The starting design is an antibody Fv directed at elongation factor 1-beta from Thermoprotei.

Target sequence: MGSEVAVVIKVLPDEPGVDLDRMAEDIKKALPPEYKLMRYEKEPIAFGLEALKLLIFMPEDFEGGTSQLENIIKKVNRVSEVEILMVTRMTL

Starting design: VH: QVQLVQSGAEVKKPGASVKVSCKASGYTFTDHPINWMRQAPGQGLEWMGWINPDSGDTTYADKFQGRVTFTLDTSISTAYMELSRLRSDDTAVYYCARENKDKSQALDYWGQGTLVTVSS VL: DVVMTQSPLSLPVTLGQPASISCRSSQSKLENGYNMLLHWYLQKPGQSPQLLIYLAVFRDSGVPDRFSGSGSGTDFTLKISRVEAEDVGVYYCMQLADGRITFGQGTKLEIK

A model of the two together, with the target as the first chain:
């Protein structure tokens, strides 16, 4: 019923050295109010390049789902790649 | 500082019951389900079930259904696990742990464990 | 019935070397299409388990960055980039599905 979905997302910037803290904030501002950026981590990939890993909570019954979320994040400045790693439902 | 403090070790005979307490502090007790696990000597972790302090809802692992009961006293932020009809293979350390929704139901704080020894 | 299989069950490692622990689930998704929740715990000798990594990839507060988690679907990996003496203990993966928890068998990491 009113369950939340946790989505784990990997985001790659368009070049090494991008300010991922700034990117995370820009993503947070782009999200609809029903979506909550709960936390993020940076993951070293190679030589100066880091990925941004996001934990986003959203309502289970929100139409458009992870595809809408993916499209929103792809439009954020400096974002190159977006990959959904996990989609999980949380029970109370 | 979140803390879960469990009752002390118990020695029981087969056929008896044991009740282990788990007193929570440092957070809002009703916001976080309590999970119960056990660990037999030299063995891995085994989930026994959980209780939601907000609703009182419980789920018991199939292996323990009918033998285990979880209860609460919210006035003292305490959860209880009672295991009945004890047998020697119930000898284990019993743990309570707090479930955290913001960490996707991970168990982020654990009690210190309670050794229950069942011997004839 | 979800089965969690850890490998190896015993992991002797030389100080300063990398370590890798695998956790494999018998199922990748629930009938409703969602992934199962996957968390990692460390139980140091004589201590209670402690949360290490949640949702396969997020380090809990205070966990050193030499620990990393990865994987999706049925295959999950915990890596330690350089093993230190305080990393000794038993590592458990834990899966949560439909309100039920299953632990892996544990991987005992020790210094050889």
């Amino acid at each position: 019923m009113g369950s939340e979905v946790a989505v784990v997302i990997k985001v790659l910037p368009d070049e090494p050295g991008v300010d991922l803290d700034r990117m995370a904030e820009d993503i947070k501002k782009a999200l609809p109010p029903e979506y909550k950026l709960m936390r993020y981590e940076k993951e070293p990939i190679a030589f100066g390049l880091e990925a941004l890993k996001l934990l986003i909570f959203m309502p289970e019954d929100f139409e458009g789902g992870t595809s809408q979320l993916e499209n929103i994040i792809k439009k954020v400045n400096r974002v190159s790649e977006v990959e959904i790693l996990m989609v999980t439902r949380m029970t109370l | 500082q979140v803390q879960l403090v469990q009752s002390g070790a118990e020695v029981k005979k087969p056929g008896a019951s044991v009740k282990v307490s788990c007193k929570a502090s440092g957070y809002t007790f009703t916001d976080h389900p309590i999970n119960w696990m056990r660990q037999a000597p030299g063995q891995g972790l085994e989930w026994m079930g959980w209780i939601n302090p907000d609703s009182g809802d419980t789920t018991y692992a199939d292996k323990f259904q009918g033998r285990v009961t979880f209860t609460l006293d919210t006035s003292i932020s305490t959860a209880y696990m009672e295991l009945s009809r004890l047998r020697s293979d119930d000898t284990a350390v019993y743990y309570c742990a707090r479930e955290n929704k913001d960490k996707s139901q991970a168990l982020d704080y654990w009690g210190q464990g309670t050794l229950v020894t069942v011997s004839s | 019935d979800v089965v969690m299989t850890q490998s190896p069950l015993s992991l002797p490692v030389t100080l300063g070397q990398p370590a890798s622990i695998s956790c494999r689930s018998s199922q990748s998704k629930l009938e409703n299409g969602y992934n199962m929740l996957l968390h990692w715990y460390l139980q140091k000798p004589g201590q209670s388990p402690q949360l290490l990594i949640y949702l396969a990839v997020f380090r809990d507060s205070g966990v050193p960055d030499r620990f990393s988690g990865s994987g999706s679907g049925t295959d999950f990996t915990l890596k330690i980039s350089r093993v230190e003496a305080e990393d000794v203990g038993v590592y458990y993966c834990m899966q949560l599905a439909d309100g039920r928890i299953t632990f892996g068998q544990g991987t005992k990491l020790e210094i050889k």

The Fv sits mainly on the target's strands. VL Y34 and N35, in CDR-L1, meet the stretch around target V87, while VL F58, in CDR-L2, lies among target V8, R39, E41 and K53 to L55. VH W50 and K101 touch the target's last residue, L92. Numbering is sequential along each chain.

Each candidate is compared with the parent, the best design so far. All structures and binding effects here are computed rather than measured, and may be mistaken.

## Candidate 1: VL Y34W

Q: Should we expect VL Y34W to boost binding?

A: No, expect a decline, so the parent stays. Tryptophan covers the same target residues as tyrosine (V5, E60, V87, T88 and R89) but loses the hydrogen bond to E60. That loss seems to outweigh a new backbone hydrogen bond from VL N35 to target T88.

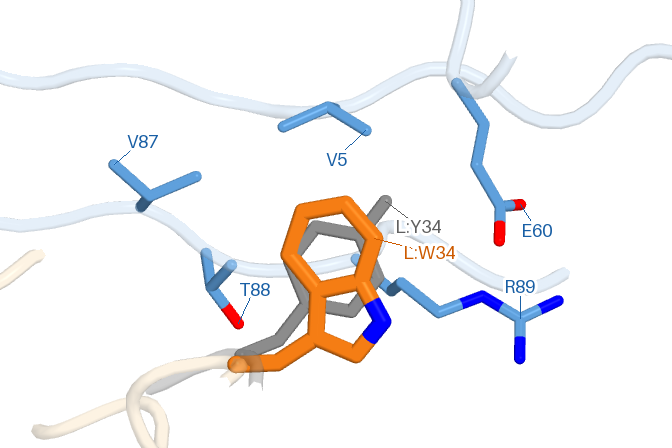
VL Y34W, with the old side chain in gray, the new in orange, and target V5, E60 and V87 to R89 in blue. These views use one predicted model apiece and draw its polar contacts as dashes; some don't hold up in repeat predictions, and the text doesn't count them.

## Candidate 2: VH K101Y

Q: Would VH K101Y, in CDR-H3, make the Fv bind any differently from the parent?

A: Yes, it is predicted to bind far more strongly, and this becomes the parent. Lysine rests only against target L92, whereas tyrosine lies against target F57 and M90 and hydrogen-bonds to E4. Its ring plausibly suits that hydrophobic patch, with the hydroxyl serving the acid alongside.

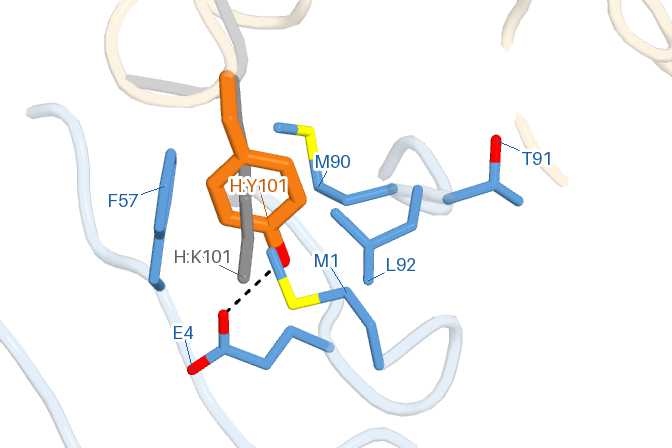
VH K101Y with target E4, F57, M90 and L92.

## Candidate 3: VH D102W

Q: Would you keep VH D102W, the next position along, or drop it?

A: Drop it; predicted binding suffers. Aspartate sits against target M38, while the much larger tryptophan only grazes M38 and F57. VL V57 also loses its backbone hydrogen bond to target K53, suggesting that the bulk disturbs the wider fit.

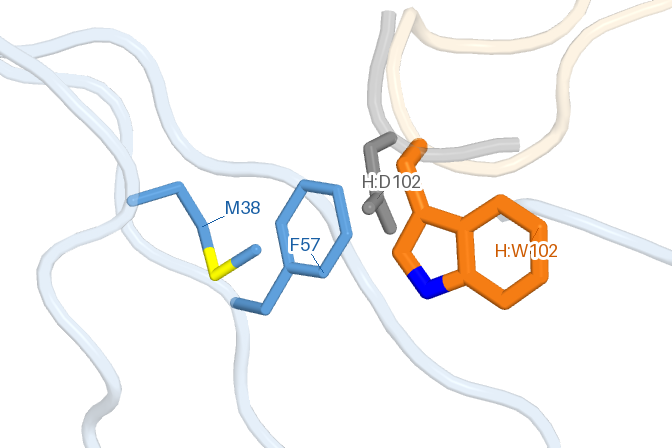
VH D102W with target M38 and F57.

## Candidate 4: VL N32D

Q: Can you tell me whether VL N32D, in CDR-L1, tends to improve or spoil binding?

A: It seems to do neither in the predictions, and the parent stays. Asparagine hardly reaches target R89, and aspartate forms a salt bridge with it. The attraction may only just repay the cost of taking both charges away from water.

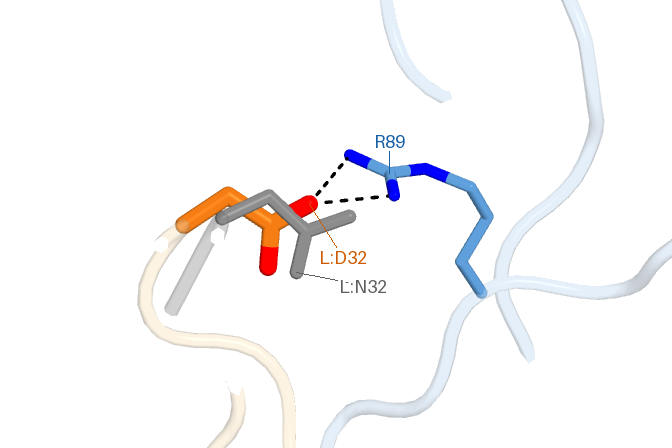
VL N32D with target R89.

## Candidate 5: VH S104I

Q: Is binding enhanced by VH S104I, in CDR-H3?

A: No, modelled binding is diminished, and the substitution is set aside. Serine contacts target M90; isoleucine adds target L55 and F57, and VL gains contacts with target M86 and T88. These gains don't explain the decline, though a branched side chain may be too bulky here.

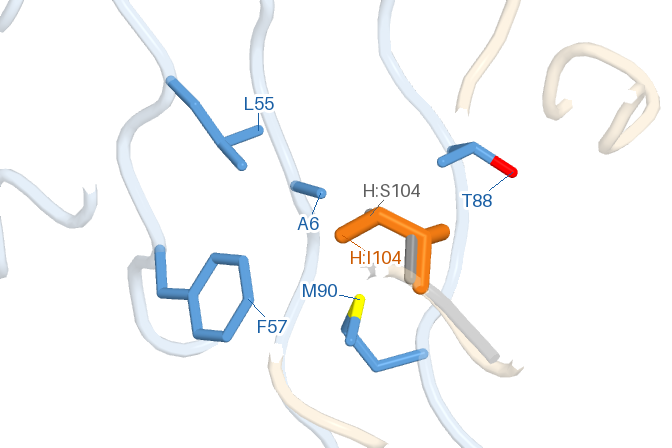
VH S104I with target A6, L55, F57, T88 and M90.

## Candidate 6: VL Y34W

Q: With VH Y101 now in the parent, should we expect a boost from VL Y34W?

A: No, a decline is again expected, so tyrosine stays. Tryptophan once more keeps the packing and gives up the hydrogen bond to target E60, this time with VL L55 picking up target M86. The same loss in two backgrounds points to a role for the tyrosine hydroxyl.

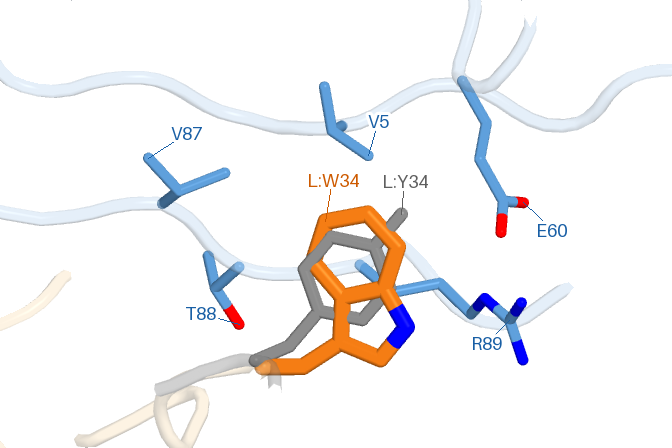
VL Y34W with target V5, E60, V87, T88 and R89.

## Candidate 7: VH S104G

Q: Would VH S104G leave the Fv binding any differently?

A: Yes, more strongly by prediction, and glycine joins VH Y101 in the parent. The contact with target M90 actually fades to a graze. Taken with the isoleucine result, this suggests that the position has little room, or that the loop benefits from backbone shapes open to glycine.

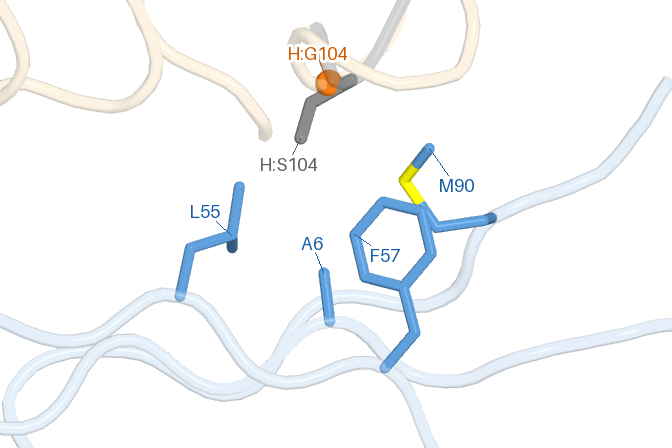
VH S104G with target A6, L55, F57 and M90.

## Candidate 8: VL F58Y

Q: Would you keep or drop VL F58Y?

A: Drop it; computed binding suffers badly. The ring keeps most of its neighbors but trades packing against target L54 for a hydrogen bond to that residue's backbone. Next door, VL R59 loses its salt bridge to target E41. Perhaps this site fits phenylalanine so closely that one added hydroxyl displaces the loop.

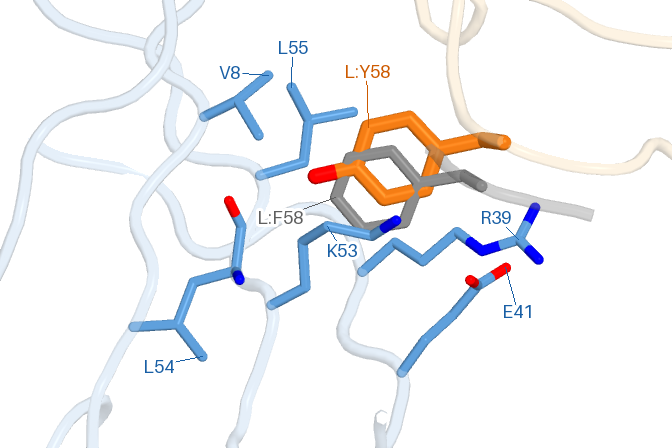
VL F58Y with target V8, R39, E41 and K53 to L55.

## Candidate 9: VL N35F

Q: Does VL N35F tend to improve binding or spoil it?

A: It is predicted to spoil it, so asparagine stays. The backbone pairing with target V87 survives, and a backbone hydrogen bond to target T88 appears. But phenylalanine cannot make asparagine's side-chain hydrogen bond to the V87 backbone, and it loses contact with target M86. Those losses probably account for the decline.

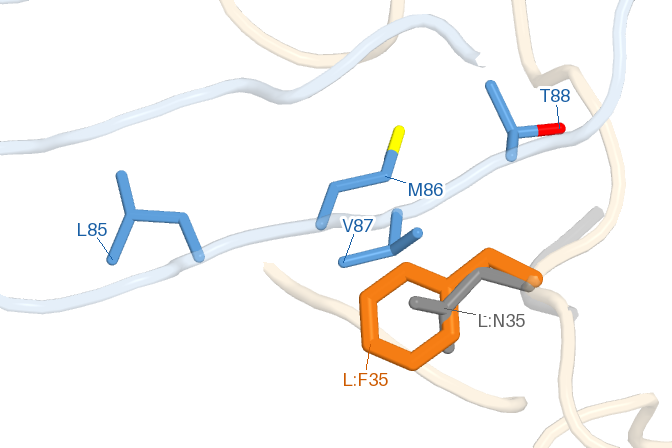
VL N35F with target L85 to T88.

## Candidate 10: VL Y34E

Q: Is binding enhanced by VL Y34E?

A: No, predicted binding is greatly diminished, and the parent stands. Glutamate forms a salt bridge with target R89 but abandons V5, E60, V87 and T88. VL N35 also loses a hydrogen bond to the target V87 backbone, and VL R59 its salt bridge to target E41. One charge pair apparently cannot replace a broadly packed ring.

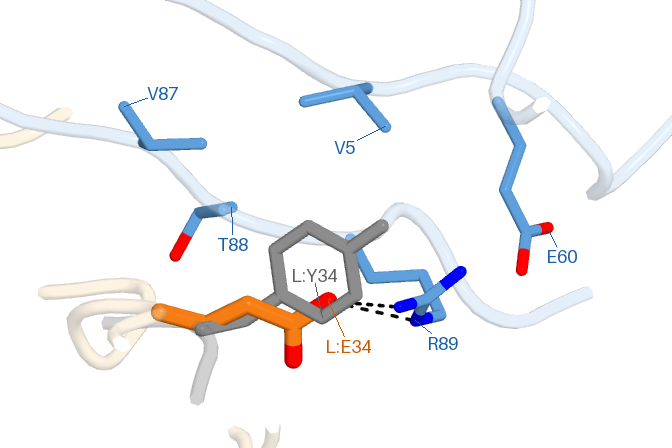
VL Y34E with target V5, E60 and V87 to R89.

## Candidate 11: VL L37A

Q: Should we expect VL L37A, in CDR-L1, to boost binding?

A: Yes, a boost is predicted, and alanine is carried into the parent. It still contacts target T88, as leucine does. Elsewhere, VL N35 gains a backbone hydrogen bond to T88, VL L55 meets target V8, and VL S72 meets target L85. The shorter side chain may let VL settle closer to the strands.

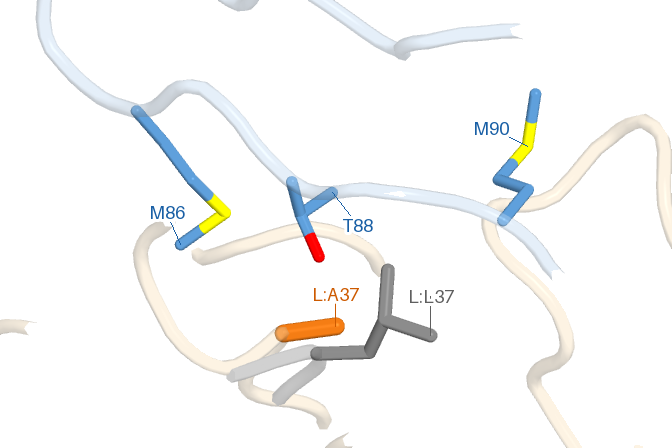
VL L37A with target M86, T88 and M90.

## Candidate 12: VL Y54Q

Q: Would the framework substitution VL Y54Q make any difference to binding?

A: No, essentially none is predicted, so tyrosine remains. Glutamine preserves the hydrogen bond to target R39 without the ring's packing against it, which suggests that this packing contributes little.

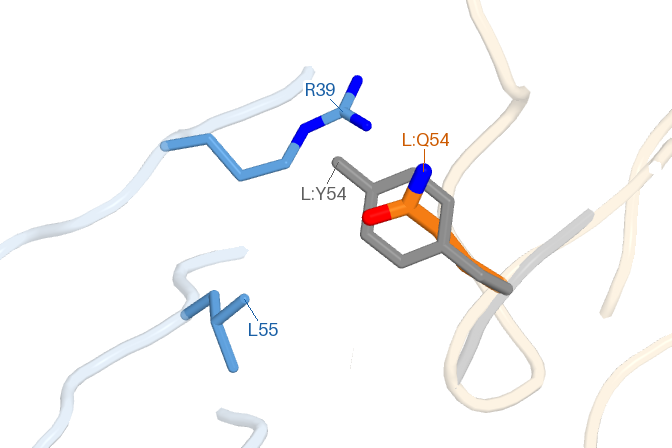
VL Y54Q with target R39 and L55.

## Candidate 13: VL N32G

Q: Would you keep VL N32G or drop it?

A: Either way; modelled binding doesn't appreciably shift, and the parent is retained. Asparagine only brushes target R89, and glycine has no lasting target contact. With aspartate also making little difference, this position looks peripheral.

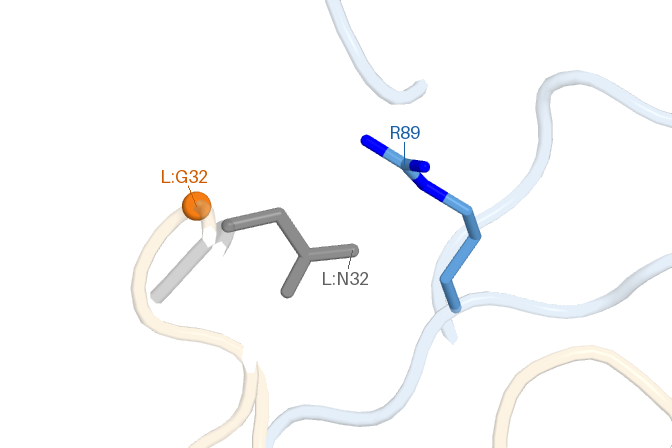
VL N32G with target R89.

## Candidate 14: VL N35E

Q: Can you tell me whether VL N35E tends to improve or spoil binding?

A: As computed, it seems to do neither, and it is not carried forward. Unlike phenylalanine, glutamate preserves the contact with target M86 and the side-chain hydrogen bond to the V87 backbone, which may be why it is tolerated. Its packing against V87 goes, as does that of VL A37 against target T88, while VL D98 gains a salt bridge to target R89.

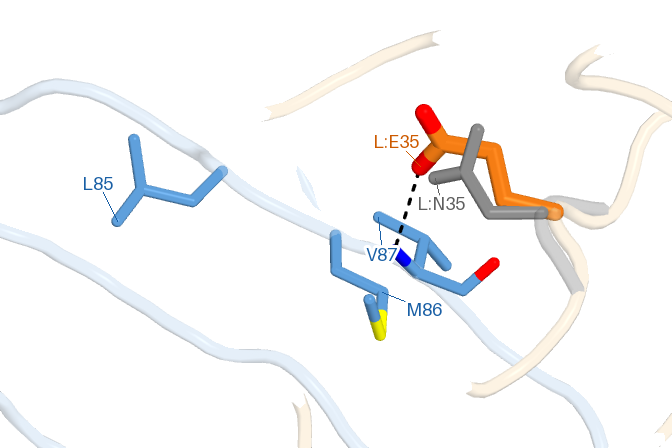
VL N35E with target L85, M86 and V87.

## Candidate 15: VL G99Q

Q: Is binding enhanced by VL G99Q, in CDR-L3?

A: No, predicted binding is essentially unaltered, and glycine stays. Glycine skims target T91, and glutamine only skims T91 and L92, so the longer side chain finds no firm partner.

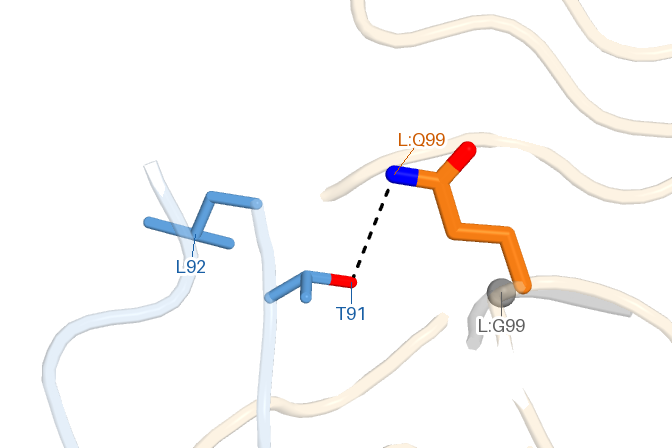
VL G99Q with target T91 and L92.

## The best design and what the target wants

Candidate 11 ranks best, carrying VH K101Y, VH S104G and VL L37A. It is predicted to bind far better than the start, with a confidently modelled interface.

Final sequence: VH: QVQLVQSGAEVKKPGASVKVSCKASGYTFTDHPINWMRQAPGQGLEWMGWINPDSGDTTYADKFQGRVTFTLDTSISTAYMELSRLRSDDTAVYYCARENYDKGQALDYWGQGTLVTVSS VL: DVVMTQSPLSLPVTLGQPASISCRSSQSKLENGYNMALHWYLQKPGQSPQLLIYLAVFRDSGVPDRFSGSGSGTDFTLKISRVEAEDVGVYYCMQLADGRITFGQGTKLEIK

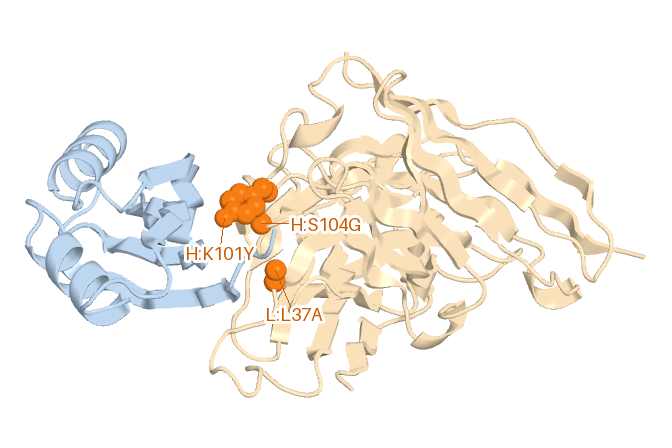
The whole final complex, with the target in pale blue, the binder in pale orange, and side chains that differ from the start as orange spheres.

The predictions favor an interface carried by three aromatic residues. Tyrosine suits VH 101 and VL 34, where it combines packing with a hydrogen bond to target E4 and E60, respectively. Phenylalanine suits VL 58, against target V8 and K53 to L55. VL 35 appears to need a polar side chain that can bond to the target V87 backbone, and small residues do best at VH 104 and VL 37. VL 32, 54 and 99 tolerate the substitutions tried.

The predictions argue against tryptophan or glutamate at VL 34, an added hydroxyl at VL 58, and large hydrophobic side chains at VL 35, VH 102 or VH 104. They offer no reason to chase a salt bridge to target R89, since no candidate that gains one outranks its parent.